The target is mycothiol acetyltransferase from Bacillaceae.

Target sequence: MNYHVRLAEETDIGAVQRIVCQSWHDTYEGIIPRSIQDAFLNKSYSNQTMLQRIELSSLYVVESDKRIEGFANFSRVSEKGISTLYAIYLYPDTQGNGMGTALLEYGIEDLKPAFIQLNVEKENAKGMAFYKARGFKIISEFTEDLSGHTLHTCTMELEVNRSSN

Starting binder sequence: SELTPNEQLKILLRRAMRFIKGVEASDEDVERFMSLLNEGKEVELAEAILDFAVERGVSPEDAFRVFLALYKAKKAQ

The predicted pose of the binder on its target:
Amino acid sequence: MNYHVRLAEETDIGAVQRIVCQSWHDTYEGIIPRSIQDAFLNKSYSNQTMLQRIELSSLYVVESDKRIEGFANFSRVSEKGISTLYAIYLYPDTQGNGMGTALLEYGIEDLKPAFIQLNVEKENAKGMAFYKARGFKIISEFTEDLSGHTLHTCTMELEVNRSSN
Amino acid sequence: SELTPNEQLKILLRRAMRFIKGVEASDEDVERFMSLLNEGKEVELAEAILDFAVERGVSPEDAFRVFLALYKAKKAQ
């Protein structure tokens, strides 16, 4: 499948909103009610917030011949050389086609960070495997064992190749 | 060292906030979030946590992780 990565434009906002909405709906069905999902999505991915992501952070889209297939949103690079990967989402049908890697690599080349950090649930096996395959390592973990409930969130970090820095 | 369910949830909330970005919630903030949770005002809780976190430089995605931890722990009780 042919595809390319580029910076998002204002005309891409609807596509990004559709991708994240479908991803949350699929991920959280039966876990949290749709009204709660929508409360977060309506604030986090509103038209106004999307313009801010385009202007105040780096938002990349991966586009095929047919449509925008996914996106990634990175923070600006801090004074310590750290960029946070806020979000990366792909339509399910595109997983395994290299588009997630393309988004990450484009962001690295464009932003030139020393480090990329992110949070991911340990139970997200696909995400964990993807990040580990790209050289991310766990640097911190949070485990909740109160109330008989188990949550495990990992902070992962990629040290970017210093010959490129 | 027996904690009430409400005390357990407060501890979870503070630990989750510290882990995500080292954010310290005041006693007043914690009580506000717990009141919304215990009253079943879960949409309002989600919005309150999101606003609190974003004001302190926490990404919306990380704010959701804090909410989800609290929500799941409450439902497990």
């Amino acid at each position: 499948m042919n595809y390319h990565v580029r910076l998002a434009e204002e005309t891409d906002i609807g596509a990004v909103q559709r991708i994240v909405c479908q991803s949350w709906h699929d991920t959280y069905e039966g876990i949290i009610p749709r009204s709660i999902q929508d409360a977060f999505l309506n604030k986090s991915y509103s038209n106004q917030t999307m313009l801010q992501r385009i202007e105040l952070s780096s938002l990349y889209v991966v586009e095929s011949d047919k449509r925008i297939e996914g996106f990634a949103n990175f923070s600006r690079v801090s004074e310590k050389g750290i960029s946070t990967l806020y979000a990366i989402y792909l339509y399910p049908d595109t997983q395994g086609n290299g588009m997630g890697t393309a988004l990450l690599e484009y962001g690295i080349e464009d932003l030139k960070p020393a480090f990329i950090q992110l949070n991911v649930e340990k139970e997200n096996a696909k995400g964990m495997a993807f990040y580990k395959a790209r050289g991310f390592k766990i640097i911190s973990e949070f485990t909740e064992d109160l109330s008989g409930h188990t949550l495990h969130t990992c902070t992962m970090e990629l040290e970017v190749n210093r010959s490129s820095n | 060292s027996e904690l009430t369910p409400n005390e357990q949830l407060k501890i979870l909330l503070r630990r989750a906030m510290r882990f995500i970005k080292g954010v310290e919630a005041s006693d007043e903030d914690v009580e506000r979030f717990m009141s919304l949770l215990n009253e079943g005002k879960e949409v309002e809780l989600a919005e309150a946590i999101l606003d609190f976190a974003v004001e302190r430089g926490v990404s919306p995605e990380d704010a959701f992780r804090v909410f989800l931890a609290l929500y799941k722990a409450k439902k497990a009780q």

All structures and binding outcomes described here are computed predictions, not measurements.

Q: What do E42V and V43W, in the binder's helix 3, do to the starting design?

A: They are predicted to impair binding. Both new side chains touch what the old ones did: target I36 for position 42, and target S35 and I36 for position 43. The bulky tryptophan finds no new partner, though the contacts don't explain the decline. The start remains the working design.

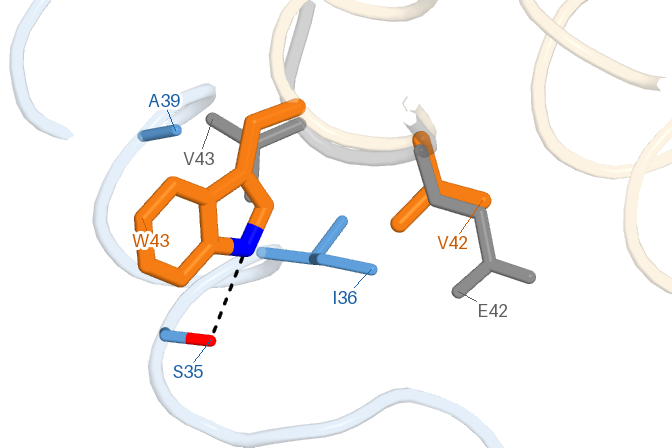
V43W and E42V beside target S35, I36 and A39, with old side chains gray, new ones orange and target residues blue. Throughout, dashed lines are the polar contacts of just the one model drawn; some don't hold up in repeat predictions, and the text doesn't count them.

Q: How about F19V in helix 1 with A73S in helix 4?

A: This pair scores below the working design and is dropped. Binder F19 lies across target strand residues S140, E141, F142 and T153, whereas valine reaches only F142. Position 73 just grazes the target as either alanine or serine. Losing the ring's coverage is the likelier cause, although the substitutions are not tested separately.

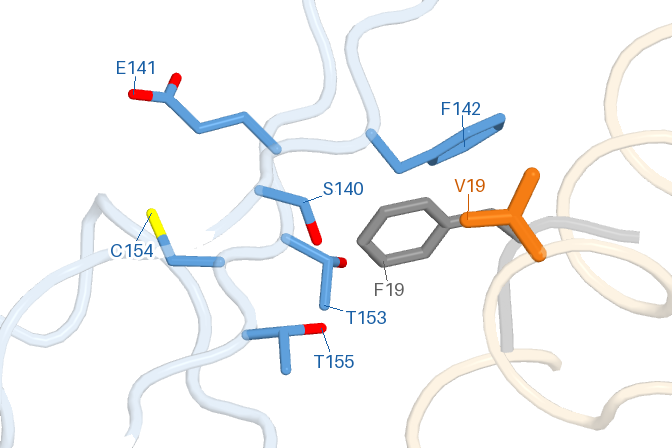
F19V with target S140, E141, F142 and T153.

Q: What happens with E47M alone, in helix 3?

A: It is predicted to improve binding. The glutamate rests against only target K43, while methionine also reaches A39 and F40 on the same target helix. A flexible, nonpolar side chain probably suits this greasy patch better than a charged one. E47M enters the working design.

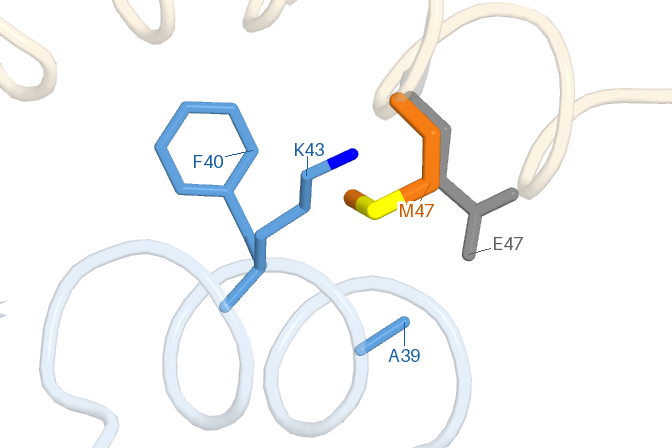
E47M beside target A39, F40 and K43.

Q: What comes of pairing F19Y with A69L in helix 4?

A: The design is predicted to bind more tightly. Tyrosine keeps the ring's packing and adds hydrogen bonds to the backbone of target S140, E141 and T155, and to the S140 and T155 side chains. Where alanine only brushed target L151, leucine settles against both L151 and F142. Either change could account for the gain, and both are carried forward.

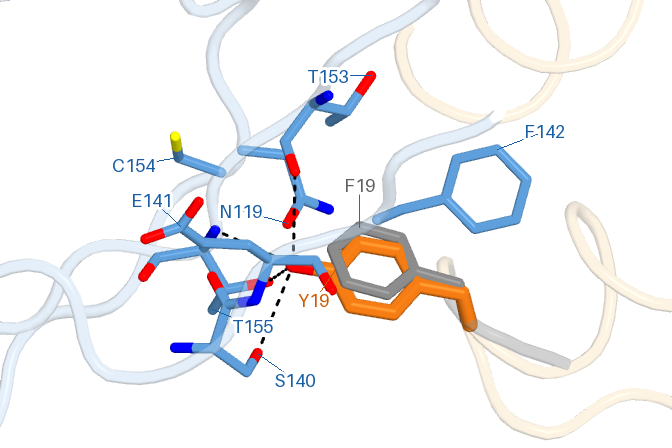
F19Y with target S140, E141, F142, T153 and T155.

Q: How do L12F, D51F and A73L, in helices 1, 3 and 4, fare together?

A: They score far below the working design and are discarded. At position 12, phenylalanine leaves target F142 and lies against E144, L146 and L151. D51F gives up a salt bridge to target K43 and makes no lasting contact in return. Position 73 touches target L146 either way. The lost charge pair and the shifted packing are both plausible causes.

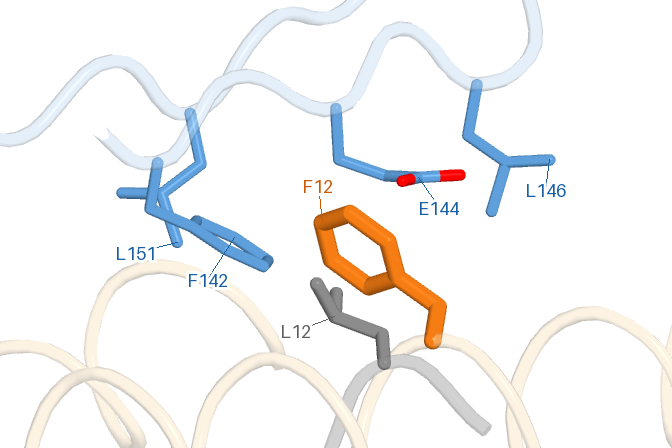
L12F among target F142, E144, L146 and L151.

Q: Does A46L, in helix 3, make a difference?

A: Predicted binding is essentially unchanged. Leucine meets target F40, as alanine did. Nearby, binder P60 gains contact with that ring while binder M47 and F67 lose it, so the extra bulk seems mostly to redistribute packing. The working design keeps its alanine.

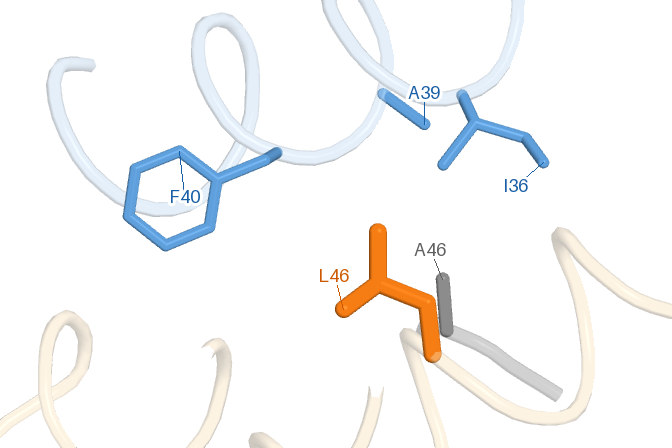
A46L beside target I36, A39 and F40.

Q: What about Y19G, with L50M in helix 3 and F67L in helix 4?

A: The variant is predicted to bind far more weakly. Glycine loses the tyrosine's hydrogen bonds and nearly all its packing, and may also loosen helix 1. Binder L67 only skims target I36 and F40, which the phenylalanine pressed against, while M50 preserves the contacts with target F40 and K43. Removing the aromatic rings probably does the damage. None of these substitutions is kept.

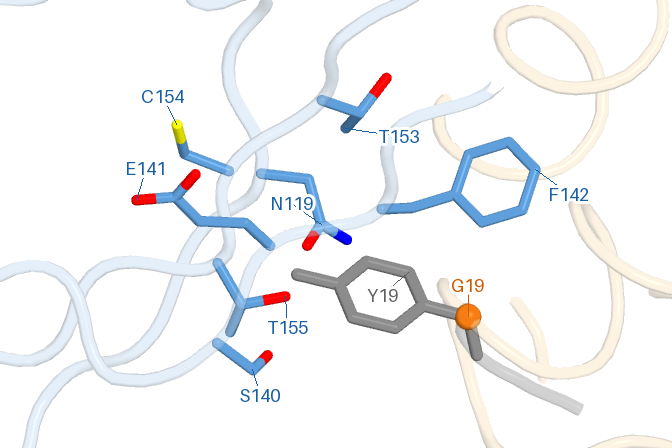
Y19G with target S140, E141, F142, T153 and T155.

Q: What if A46L is combined with P60H and L69K, both in helix 4?

A: Together they are predicted to improve binding. Proline at 60 touched only target S44; histidine hydrogen bonds to it and also reaches F40 and T49. Lysine at 69 keeps leucine's packing against target F142 and L151, adding a salt bridge to E121 and a hydrogen bond to T153. Its hydrocarbon stem and charged tip seem well matched to a nonpolar patch with a polar rim. Binder L46 contacts target A39 and F40.

Since A46L alone was neutral, the gain likely involves position 60, 69 or both. All three join the working design.

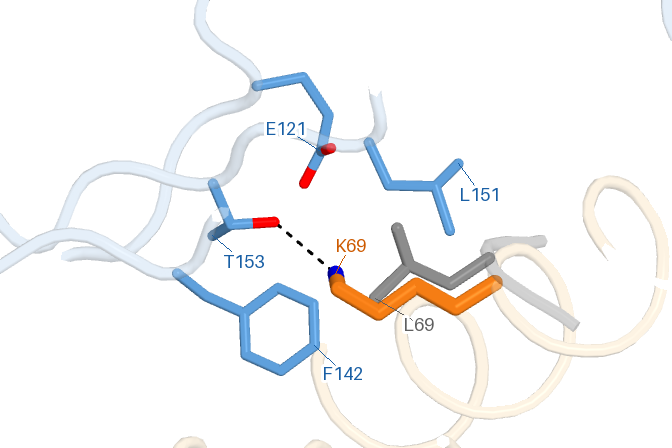
L69K among target E121, F142, L151 and T153.

Q: How does the design respond to Y19F plus K72R in helix 4?

A: It scores about level with the working design, which stays as it is. Phenylalanine retains the packing at 19 without the hydrogen bonds. Arginine at 72 loses lysine's salt bridge to target E123 and its contact with L151, and merely brushes H149. Neither set of polar contacts appears essential here.

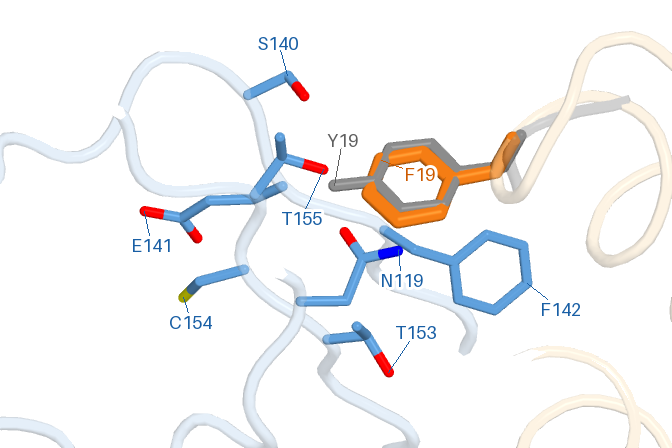
Y19F with target S140, E141, F142, T153 and T155.

Q: What follows from L12K, with R65N and Y71I in helix 4?

A: Binding is predicted to weaken, so the set is dropped. Binder K12 forms a salt bridge to target E144 but leaves F142 and L151. The shorter N65 loses arginine's hydrogen bond to the target N119 backbone and its salt bridge to E121. Binder I71 no longer holds target I32 and I36. The new charge pair apparently cannot offset these losses.

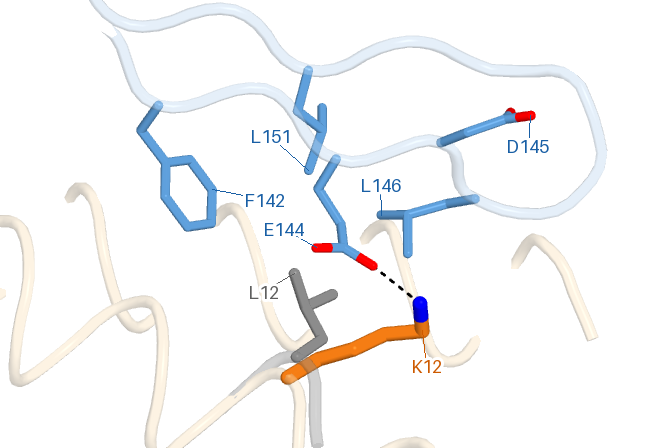
L12K among target F142, E144, L146 and L151.

Q: Where do L46W, Y71M and K72W leave the design?

A: It scores far below the working design, and none is adopted. Binder W46 touches the same target residues as leucine, A39 and F40, while M71 loses the tyrosine's hold on target I32 and I36. Binder W72 packs against target I31, T150 and L151 but cannot form the salt bridge to E123. The missing ring at 71 or crowding by the tryptophans could be responsible.

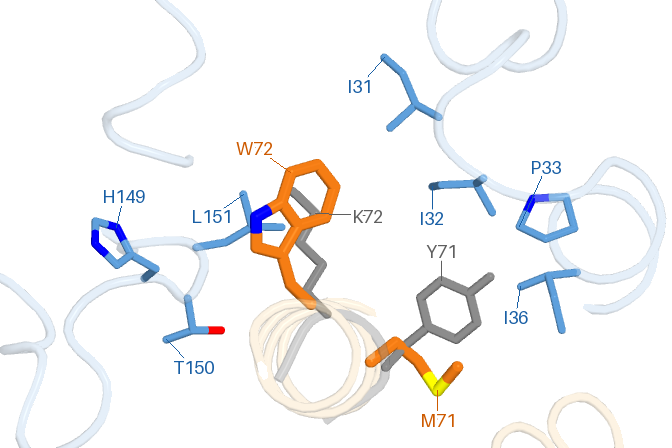
K72W and Y71M near target I31, I32, I36, T150 and L151.

Q: What does Y19F do by itself?

A: Predicted binding holds about steady, and Y19 stays. The hydrogen bonds disappear, but the ring still covers target S140, E141, F142 and T153. This isolates the hydroxyl and suggests it adds little. It also hints that A69L mattered more when paired with F19Y, though the surrounding design has since changed.

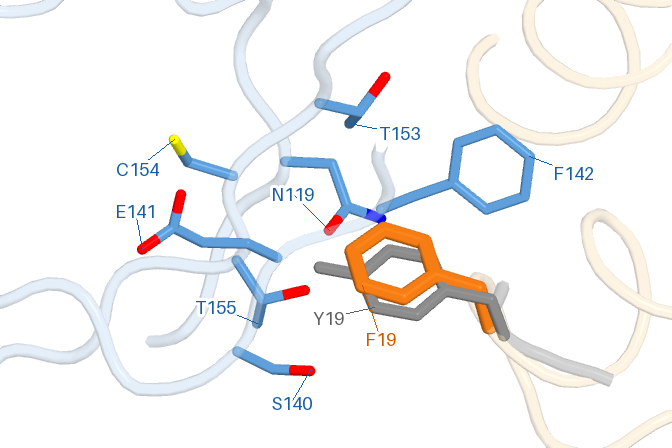
Y19F against target S140, E141, F142 and T153.

Q: And Y19V together with V43W?

A: The pair is predicted to impair binding and is set aside. Valine at 19 again reaches only target F142. Tryptophan at 43 keeps target A39 but loses I36, as does binder Y71. Each substitution has now appeared in two lower-scoring variants, but never alone, so their shares of the loss are uncertain.

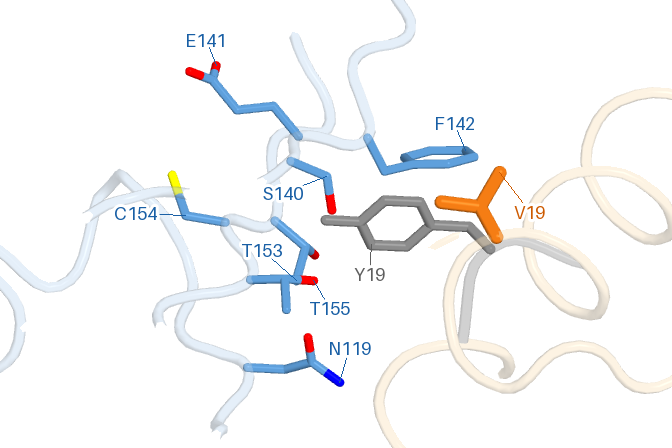
Y19V with target S140, E141, F142 and T153.

Q: What is the effect of R15T and Y19W, both in helix 1?

A: The variant scores on a par with the working design and does not replace it. Threonine touches target F142 and E144 but loses arginine's salt bridge to E144 and hydrogen bond to the T143 backbone. Tryptophan covers target N119, E141, F142 and T153 and hydrogen bonds to S140, while binder K69 loses its salt bridge to target E121. Another aromatic ring seems acceptable at 19, though gains and losses may be cancelling.

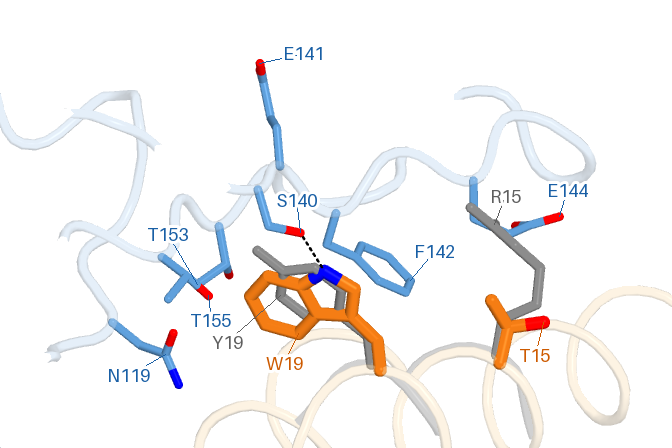
Y19W and R15T with target N119, S140, F142, E144 and T153.

Q: How does F67Y compare?

A: It makes no clear difference to predicted binding. Either ring rests on target I36, and the added hydroxyl finds no hydrogen bond partner on the target. The working design keeps F67.

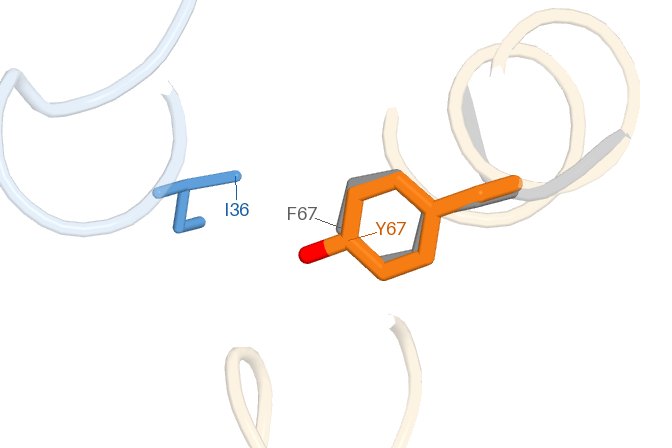
F67Y beside target I36.

The best design overall carries F19Y, A46L, E47M, P60H and A69K. It scores far above the start, and its interface is modelled with confidence.

Final binder sequence: SELTPNEQLKILLRRAMRYIKGVEASDEDVERFMSLLNEGKEVELLMAILDFAVERGVSHEDAFRVFLKLYKAKKAQ

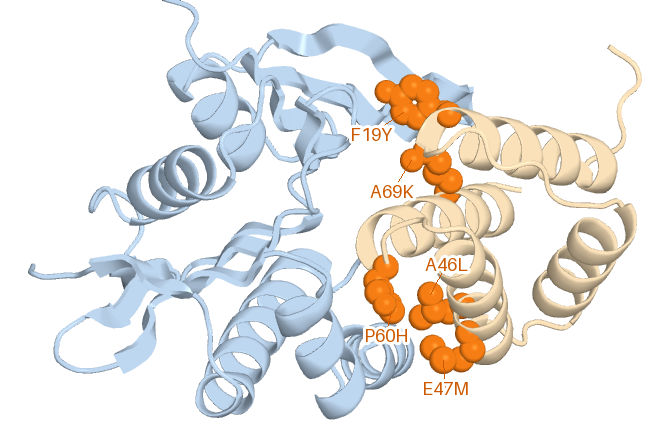
The final complex, with the target pale blue, the binder pale orange and side chains that differ from the start as orange spheres.

The predictions favor an aromatic ring at binder position 19, lying across the target strands around F142 and T153. Tyrosine and phenylalanine do about equally well, and tryptophan appears tolerated. Facing target A39, F40 and K43, they favor methionine over glutamate at binder position 47, the only gain traced to a single substitution. Alanine or leucine serves at 46.

In binder helix 4, the favored combination has histidine at 60, against target F40, S44 and T49, and lysine at 69, crossing target F142 and L151 toward E121. Both mix packing with polar bonds. Binder F64, against target W24, Y28, I32 and F40, and binder E61, paired with target R53, also look central, but neither is varied.

What to avoid is less certain, because it comes from combined substitutions. The predictions disfavor variants that shrink binder position 19 to valine or glycine, put tryptophan at 43 or 46, or replace L12 with residues that leave target F142. They also disfavor those that remove the binder's rings at 67 and 71, or its salt bridges from D51 and R65. Added bulk or extra hydrogen bonds alone do not reliably improve predicted binding.